Q: The starting design is a 66-residue minibinder: DDDDAIAELARENYARYARNGGDELHMPFEFGDEPIYVVARPKGGRRLTEADVEEIIIRAIREVRQ

Its target is archaeal large ribosomal subunit protein uL22: MPQWEYSVKGLDPATSVKASLREVDLSPKWSREVCAAIRGMRLQDARRLLEDVVNRKRMIPYRRYRKLRAHHSQTKGPGGYPVKVAKHLLKLLDSLEANAEFKGLDTDRLVLVHAQAHKGRVVKKFFPRAFGRATPHNRTLVHIEIAAVQTP

The predicted pose of the binder on its target:
Amino acid sequence: MPQWEYSVKGLDPATSVKASLREVDLSPKWSREVCAAIRGMRLQDARRLLEDVVNRKRMIPYRRYRKLRAHHSQTKGPGGYPVKVAKHLLKLLDSLEANAEFKGLDTDRLVLVHAQAHKGRVVKKFFPRAFGRATPHNRTLVHIEIAAVQTP
Amino acid sequence: DDDDAIAELARENYARYARNGGDELHMPFEFGDEPIYVVARPKGGRRLTEADVEEIIIRAIREVRQ
Repeated sequence: MPQWEYSVKGLDPATSVKASLREVDLSPKWSREVCAAIRGMRLQDARRLLEDVVNRKRMIPYRRYRKLRAHHSQTKGPGGYPVKVAKHLLKLLDSLEANAEFKGLDTDRLVLVHAQAHKGRVVKKFFPRAFGRATPHNRTLVHIEIAAVQTP
Repeated sequence: DDDDAIAELARENYARYARNGGDELHMPFEFGDEPIYVVARPKGGRRLTEADVEEIIIRAIREVRQ
């Protein structure tokens, strides 16, 4: 007898909402890590986490795989504070909440069921340098998509 | 390869569950291009283990494929 229970839930379009950011200058790696951290959270819990990240009160952990080796305590640390990404995602959560309110959903019952970051265009730039040499500095733009459903 | 994907899903979802301290685990994921959303909780006030989460994912995939 398992000491737990589960259920598979439907994804009803009538009780779901989505929002996206497009063409934003963000770290693709950190964008993916933050999306992974909020996926499955209630909207207000995700907002609280992102606010804590902006204020450097809570880290976003690096995702890890673990086998039989115990290197996780000796690496570069447990995570970091992707403040720029968190600020953009807070605005994105505001948009998602507004969409939910327009649809008449209860925003306290929303759970993020989709959060994904995609690499977009690379914008080529160069920094001027002394003595006439330019240093390449490419910037990758990112798209972020989120979706939520109302749960009981 | 599927076993590795399931183990990674379990690790990621368990890590979030362990950080958050609540008793319900909400697991949205995709498997074989199928979106799956699972809600799980322990019985009797105990906490889910990572092994529990992995078993739940396996059962949910099997259930959806029927």

How does the binder sit?

A: All structures and binding effects described here are computed, not measured. The binder's second strand and following loop run along the target's N-terminal stretch, making backbone hydrogen bonds to target Gln3, Glu5, Ser7 and Lys9. Its second helix covers target Trp4, Tyr6 and Val8, while its first helix and strand reach the area around target Gly40.

Q: How would you rate R11M with A60H?

A: Very harmful, most likely. No reliable binding mode emerges. Binder Arg11 has no steady partner, while Ala60 in the second helix grazes target Tyr6 and Val8. Histidine may crowd that spot, though neither replacement is tested alone.

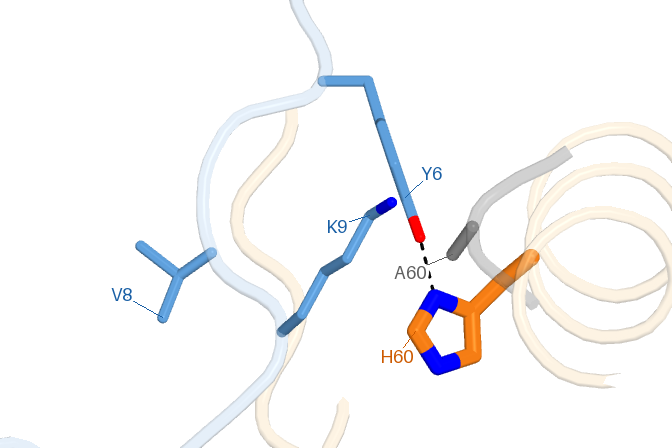
A60H beside target Tyr6, Val8 and Lys9, with the old side chain gray, the new one orange and target residues blue. Each close-up shows one of several predicted models, with close polar atoms joined by dashes; the description keeps to bonds found in a majority of the models.

Q: In what direction would P35L with D52E move binding?

A: Upward, by prediction, making this the best design so far. In the second strand, binder Pro35 has no steady contact, whereas Leu35 meets target Leu11, Pro13 and Val149. Binder Glu52 stays against target Trp4 but loses aspartate's hydrogen bond. The added hydrophobic contact plausibly helps; both replacements carry forward.

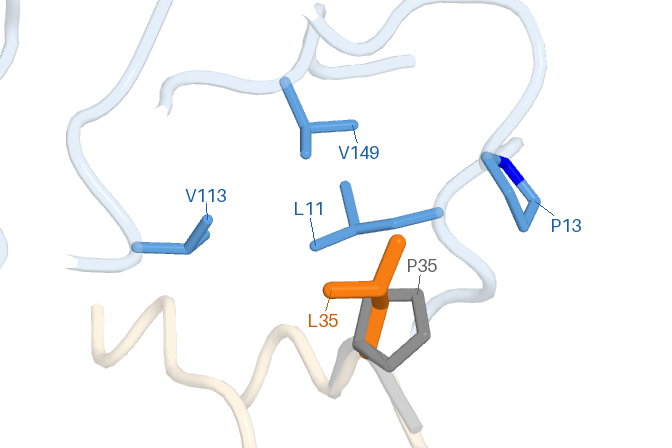
P35L near target Leu11, Pro13 and Val149, with the old binder overlaid on the new pose.

Q: Is complex formation favoured or disfavoured by E12F, R41E, R59K and E63I?

A: Strongly disfavoured in the model, with no dependable pose. Binder Glu12 forms a salt bridge with target Arg39, and Glu63 a hydrogen bond with target Tyr6. Hydrophobic replacements can make neither, and binder Glu41 might repel target Glu5.

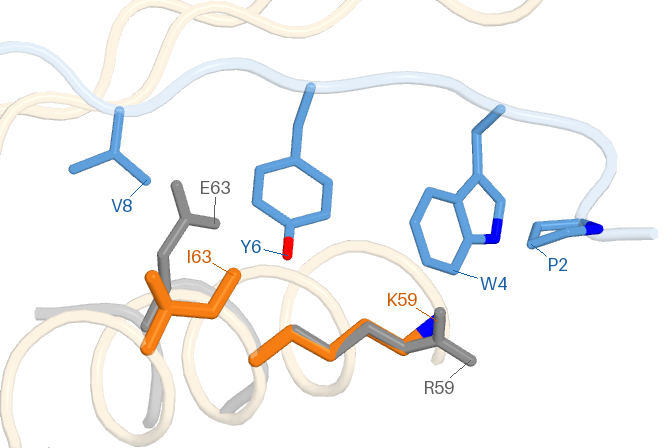
E63I and R59K overlaid on the earlier pose, near target Trp4, Tyr6 and Val8.

Q: Is the variant with R11K, F29L, R41A and E55L stronger or weaker than the best design so far?

A: Much weaker, as predicted, and its placement is uncertain. Binder Arg41 lies against target Glu5, and binder Glu55 against target Trp4. Alanine could keep the backbone pairing but removes a positive side chain beside an acidic one, which may contribute.

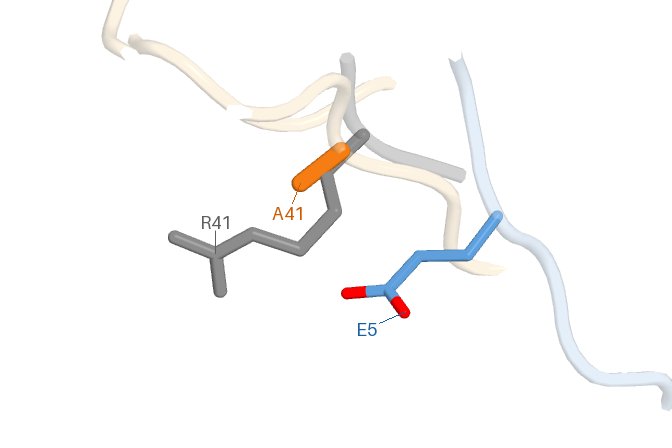
R41A overlaid on the earlier pose, beside target Glu5.

Q: How do D4E and P42A rate?

A: Most likely very harmful, leaving no convincing complex. Binder Asp4 has no lasting target contact, and Pro42, ending the second strand, only brushes target Gln3 and Trp4. The contacts don't explain this loss.

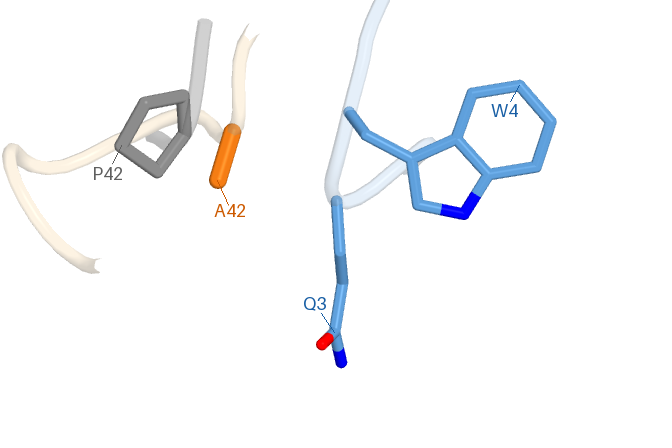
P42A beside target Gln3 and Trp4.

Q: Which way would F31L with V39T move binding?

A: Sharply downward in the prediction, without a settled pose. Binder Val39 pairs its backbone with target Ser7, and threonine adds a hydroxyl that may suit that junction poorly. Binder Phe31 has no steady target contact but could support the fold.

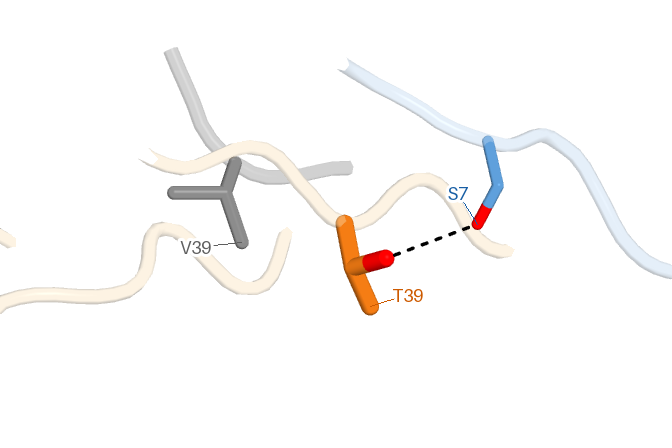
V39T beside target Ser7.

Q: Do D23L, E30V, I36V and R59A favour complex formation?

A: They are predicted to disfavour it heavily, and no clear arrangement appears. Valine cannot reproduce binder Glu30's hydrogen bond to target His114, and alanine lacks the long chain that binder Arg59 lays against target Trp4 and Tyr6. Either loss could matter.

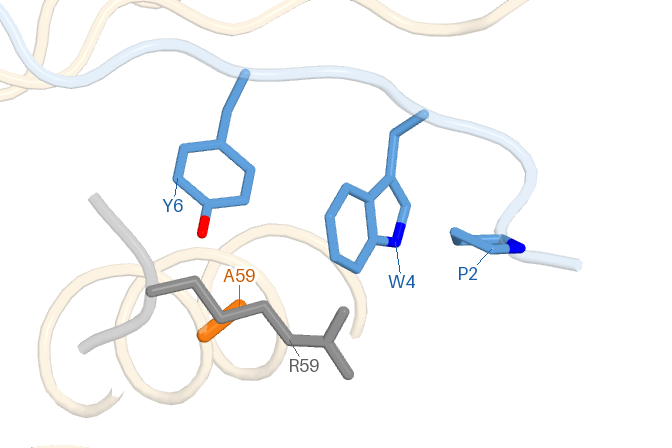
R59A beside target Pro2, Trp4 and Tyr6.

Q: Do G32D, L35P, I36V and R59F make a stronger binder or a weaker one?

A: A far weaker one is expected, with no trustworthy pose. The variant gives up the leucine meeting target Leu11, Pro13 and Val149, and swaps flexible binder Arg59 for a rigid ring. Replacing binder Gly32 might also strain its loop.

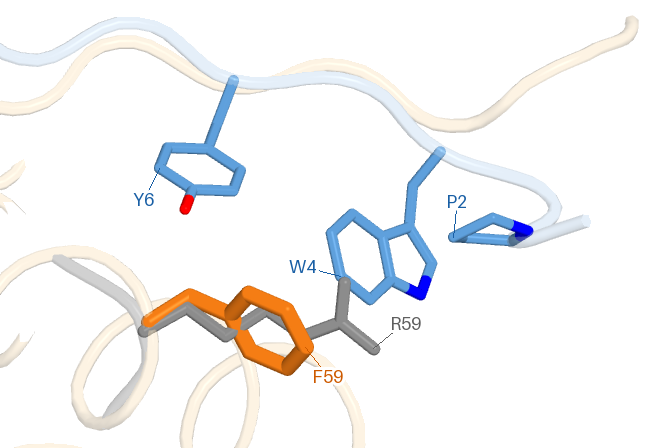
R59F overlaid on the earlier pose, near target Trp4 and Tyr6.

Q: How would you rate R11M, F29L, L35V and I36T?

A: Very harmful, most likely; the model cannot place the binder reliably. Valine shortens binder residue 35's hydrophobic reach. Binder Phe29 and Ile36 only skim the target, so any effect of replacing them may come through the binder's own sheet.

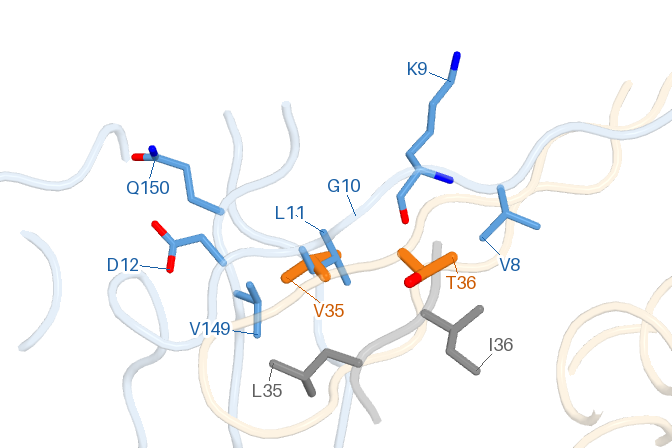
L35V and I36T overlaid on the earlier pose, near target Val8, Leu11 and Val149.

Q: Where would E12P, P28F, E30R and E52D take binding?

A: Far downward, by prediction, with the pose unresolved. Proline removes binder Glu12's salt bridge and may disrupt the first helix. In the first strand, phenylalanine adds bulk against target Gly40 and Val111, and arginine reverses the charge beside target His114.

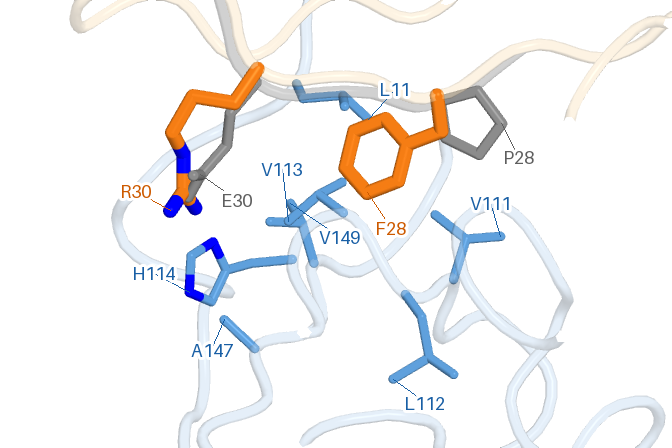
P28F and E30R overlaid on the earlier pose, near target Val111, Val113 and His114.

Q: Is the complex favoured or disfavoured by Y37K with I56V?

A: Greatly disfavoured, as computed, with no credible placement. Binder Tyr37 rests against target Lys9, Leu11, Thr151 and Pro152, so lysine trades a broad ring for a positive charge near another. Valine trims binder Ile56 where it meets target Trp4 and Tyr6. Both could loosen the fit.

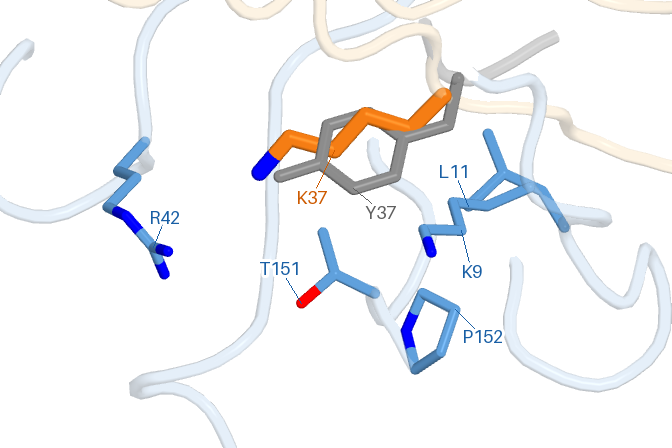
Y37K overlaid on the earlier pose, near target Lys9, Leu11, Thr151 and Pro152.

Q: Is the variant with L9I, N20R, L35P and P42A stronger or weaker?

A: Stronger, by prediction, and it becomes the best design so far. In the first helix, binder Asn20 has no steady partner, but Arg20 hydrogen-bonds to target Gly40's backbone and lies against target Val111 and Arg42, despite the like charge. The restored binder Pro35 now meets target His114 and Gln116, suggesting a shifted fit, and binder His26 gains target Thr151, though Glu12 loses its bridge to target Arg39.

Binder Ile9 and Ala42 add no contacts. Arg20 is a plausible contributor, but all four carry forward together. L35P and P42A both appear in earlier losing variants, so context seems to matter.

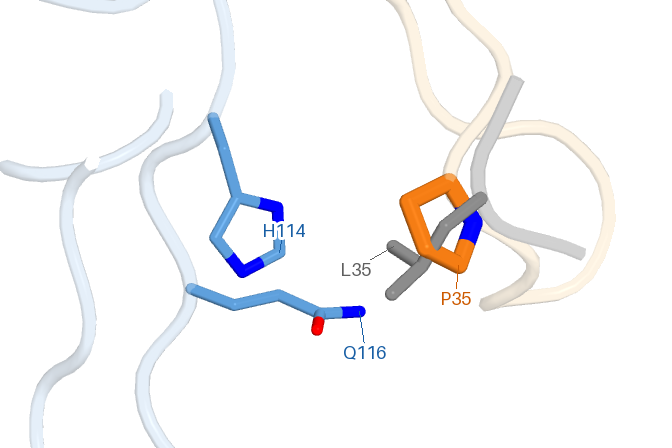
L35P near target His114 and Gln116, with the old binder overlaid on the new pose.

Q: How does E8R with R59A rate?

A: Very harmful, most likely. Binder Ala59 keeps its packing and backbone hydrogen bond with target Tyr6 but no longer reaches Trp4. Binder Glu8 only grazes target Arg66, whereas Arg8 brings positive charge near target Arg63. Binder Asp33 also loses its salt bridge to target Arg64. Repulsion and lost packing may outweigh new contacts from binder Glu55 and Ala60.

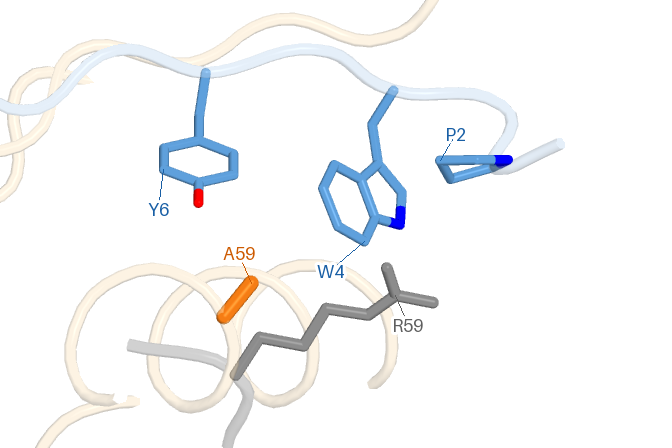
R59A near target Pro2, Trp4 and Tyr6.

Q: In what direction would E24D with I56M move binding?

A: Steeply downward in the model. Binder loop residue 24 loses a faint contact with target Pro152. Binder Met56 still meets target Trp4 and Tyr6, but Arg59 loses its backbone hydrogen bond to that tyrosine. Methionine may seat the helix differently from branched isoleucine, though these small changes hardly explain the drop.

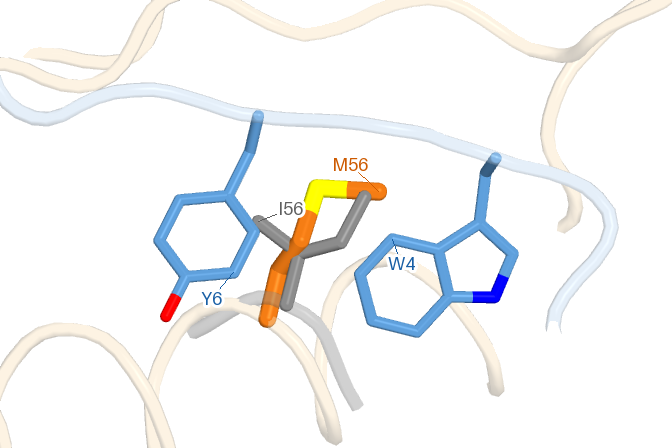
I56M against target Trp4 and Tyr6.

Q: Do A5E, D23S, P28F and A42P favour the complex or disfavour it?

A: They disfavour it severely in the prediction, which finds no firm pose. Only binder Pro28 has substantial contacts here, with target Arg39, Gly40 and Val113. Phenylalanine may be too large there, although it again comes with other replacements.

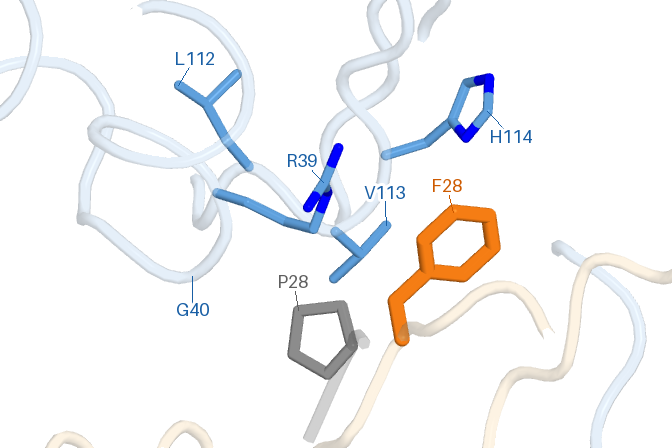
P28F beside target Arg39, Gly40 and Val113.

Q: Does R20L with P35L give a stronger binder or a weaker one?

A: A much weaker one, as modelled. Binder Leu20 touches target Met41 and Asp45 but cannot make arginine's hydrogen bond. Binder Leu35 meets target Leu11 in place of His114 and Gln116. Salt bridges to target Arg63 and Arg39 disappear, while one forms to Arg42. Any benefit of leucine at 35 apparently depends on the surrounding fit.

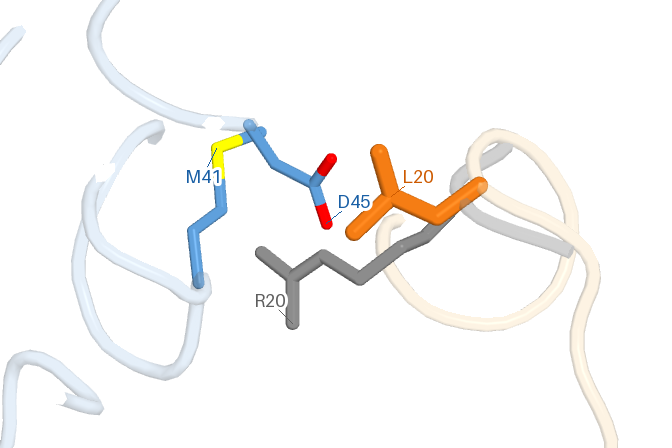
R20L near target Met41 and Asp45, with the old binder overlaid on the new pose.

Q: How would you rate P35L with V39T?

A: Very harmful, most likely, with no well-defined complex. The variant replaces the proline against target His114 and Gln116, and adds polarity where binder Val39 meets target Ser7 and Lys9. Both variants containing V39T fare badly, but neither isolates it.

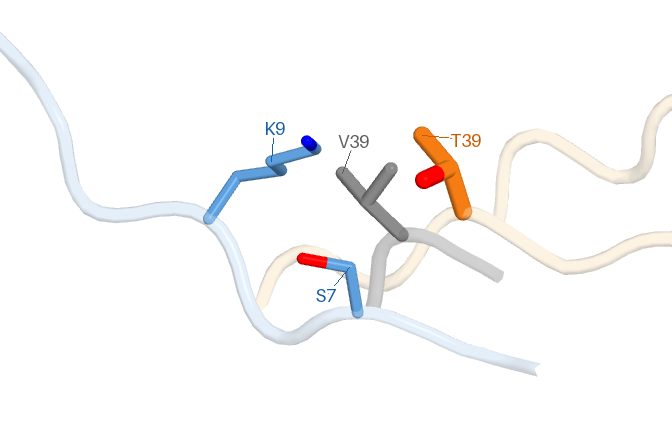
V39T beside target Ser7 and Lys9.

Q: Which design is best overall?

A: The one carrying L9I, N20R, P42A and D52E, predicted to bind far better than the start, with a confidently modelled interface: DDDDAIAEIARENYARYARRGGDELHMPFEFGDEPIYVVARAKGGRRLTEAEVEEIIIRAIREVRQ

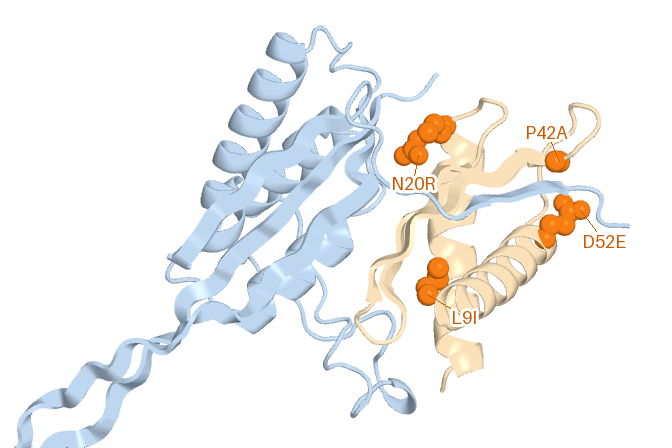
The final complex, with the target pale blue, the binder pale orange and side chains that differ from the start as orange spheres.

Q: What does this target want from a binder?

A: The predictions favour backbone pairing through binder Tyr37, Val39, Arg41 and Lys43, with an aromatic ring at 37 and a nonpolar side chain at 39. They favour covering target Trp4 and Tyr6 with the binder's hydrophobic Leu48 and Ile56 and long-chained Glu52, Glu55 and Arg59, plus a hydrogen bond from Glu63.

Elsewhere, the preferred binder reaches target Gly40 with Arg20, keeps compact prolines at 28 and 35, and sets acidic Glu12, Glu30 and Asp33 against target Arg63, Arg39 and Arg64, respectively.

The predictions caution against bulk at binder positions 28 and 60, replacing Ile56 or Arg59, and positive charge at 8 or 37. Each warning is an inference, since every variant changes several residues at once.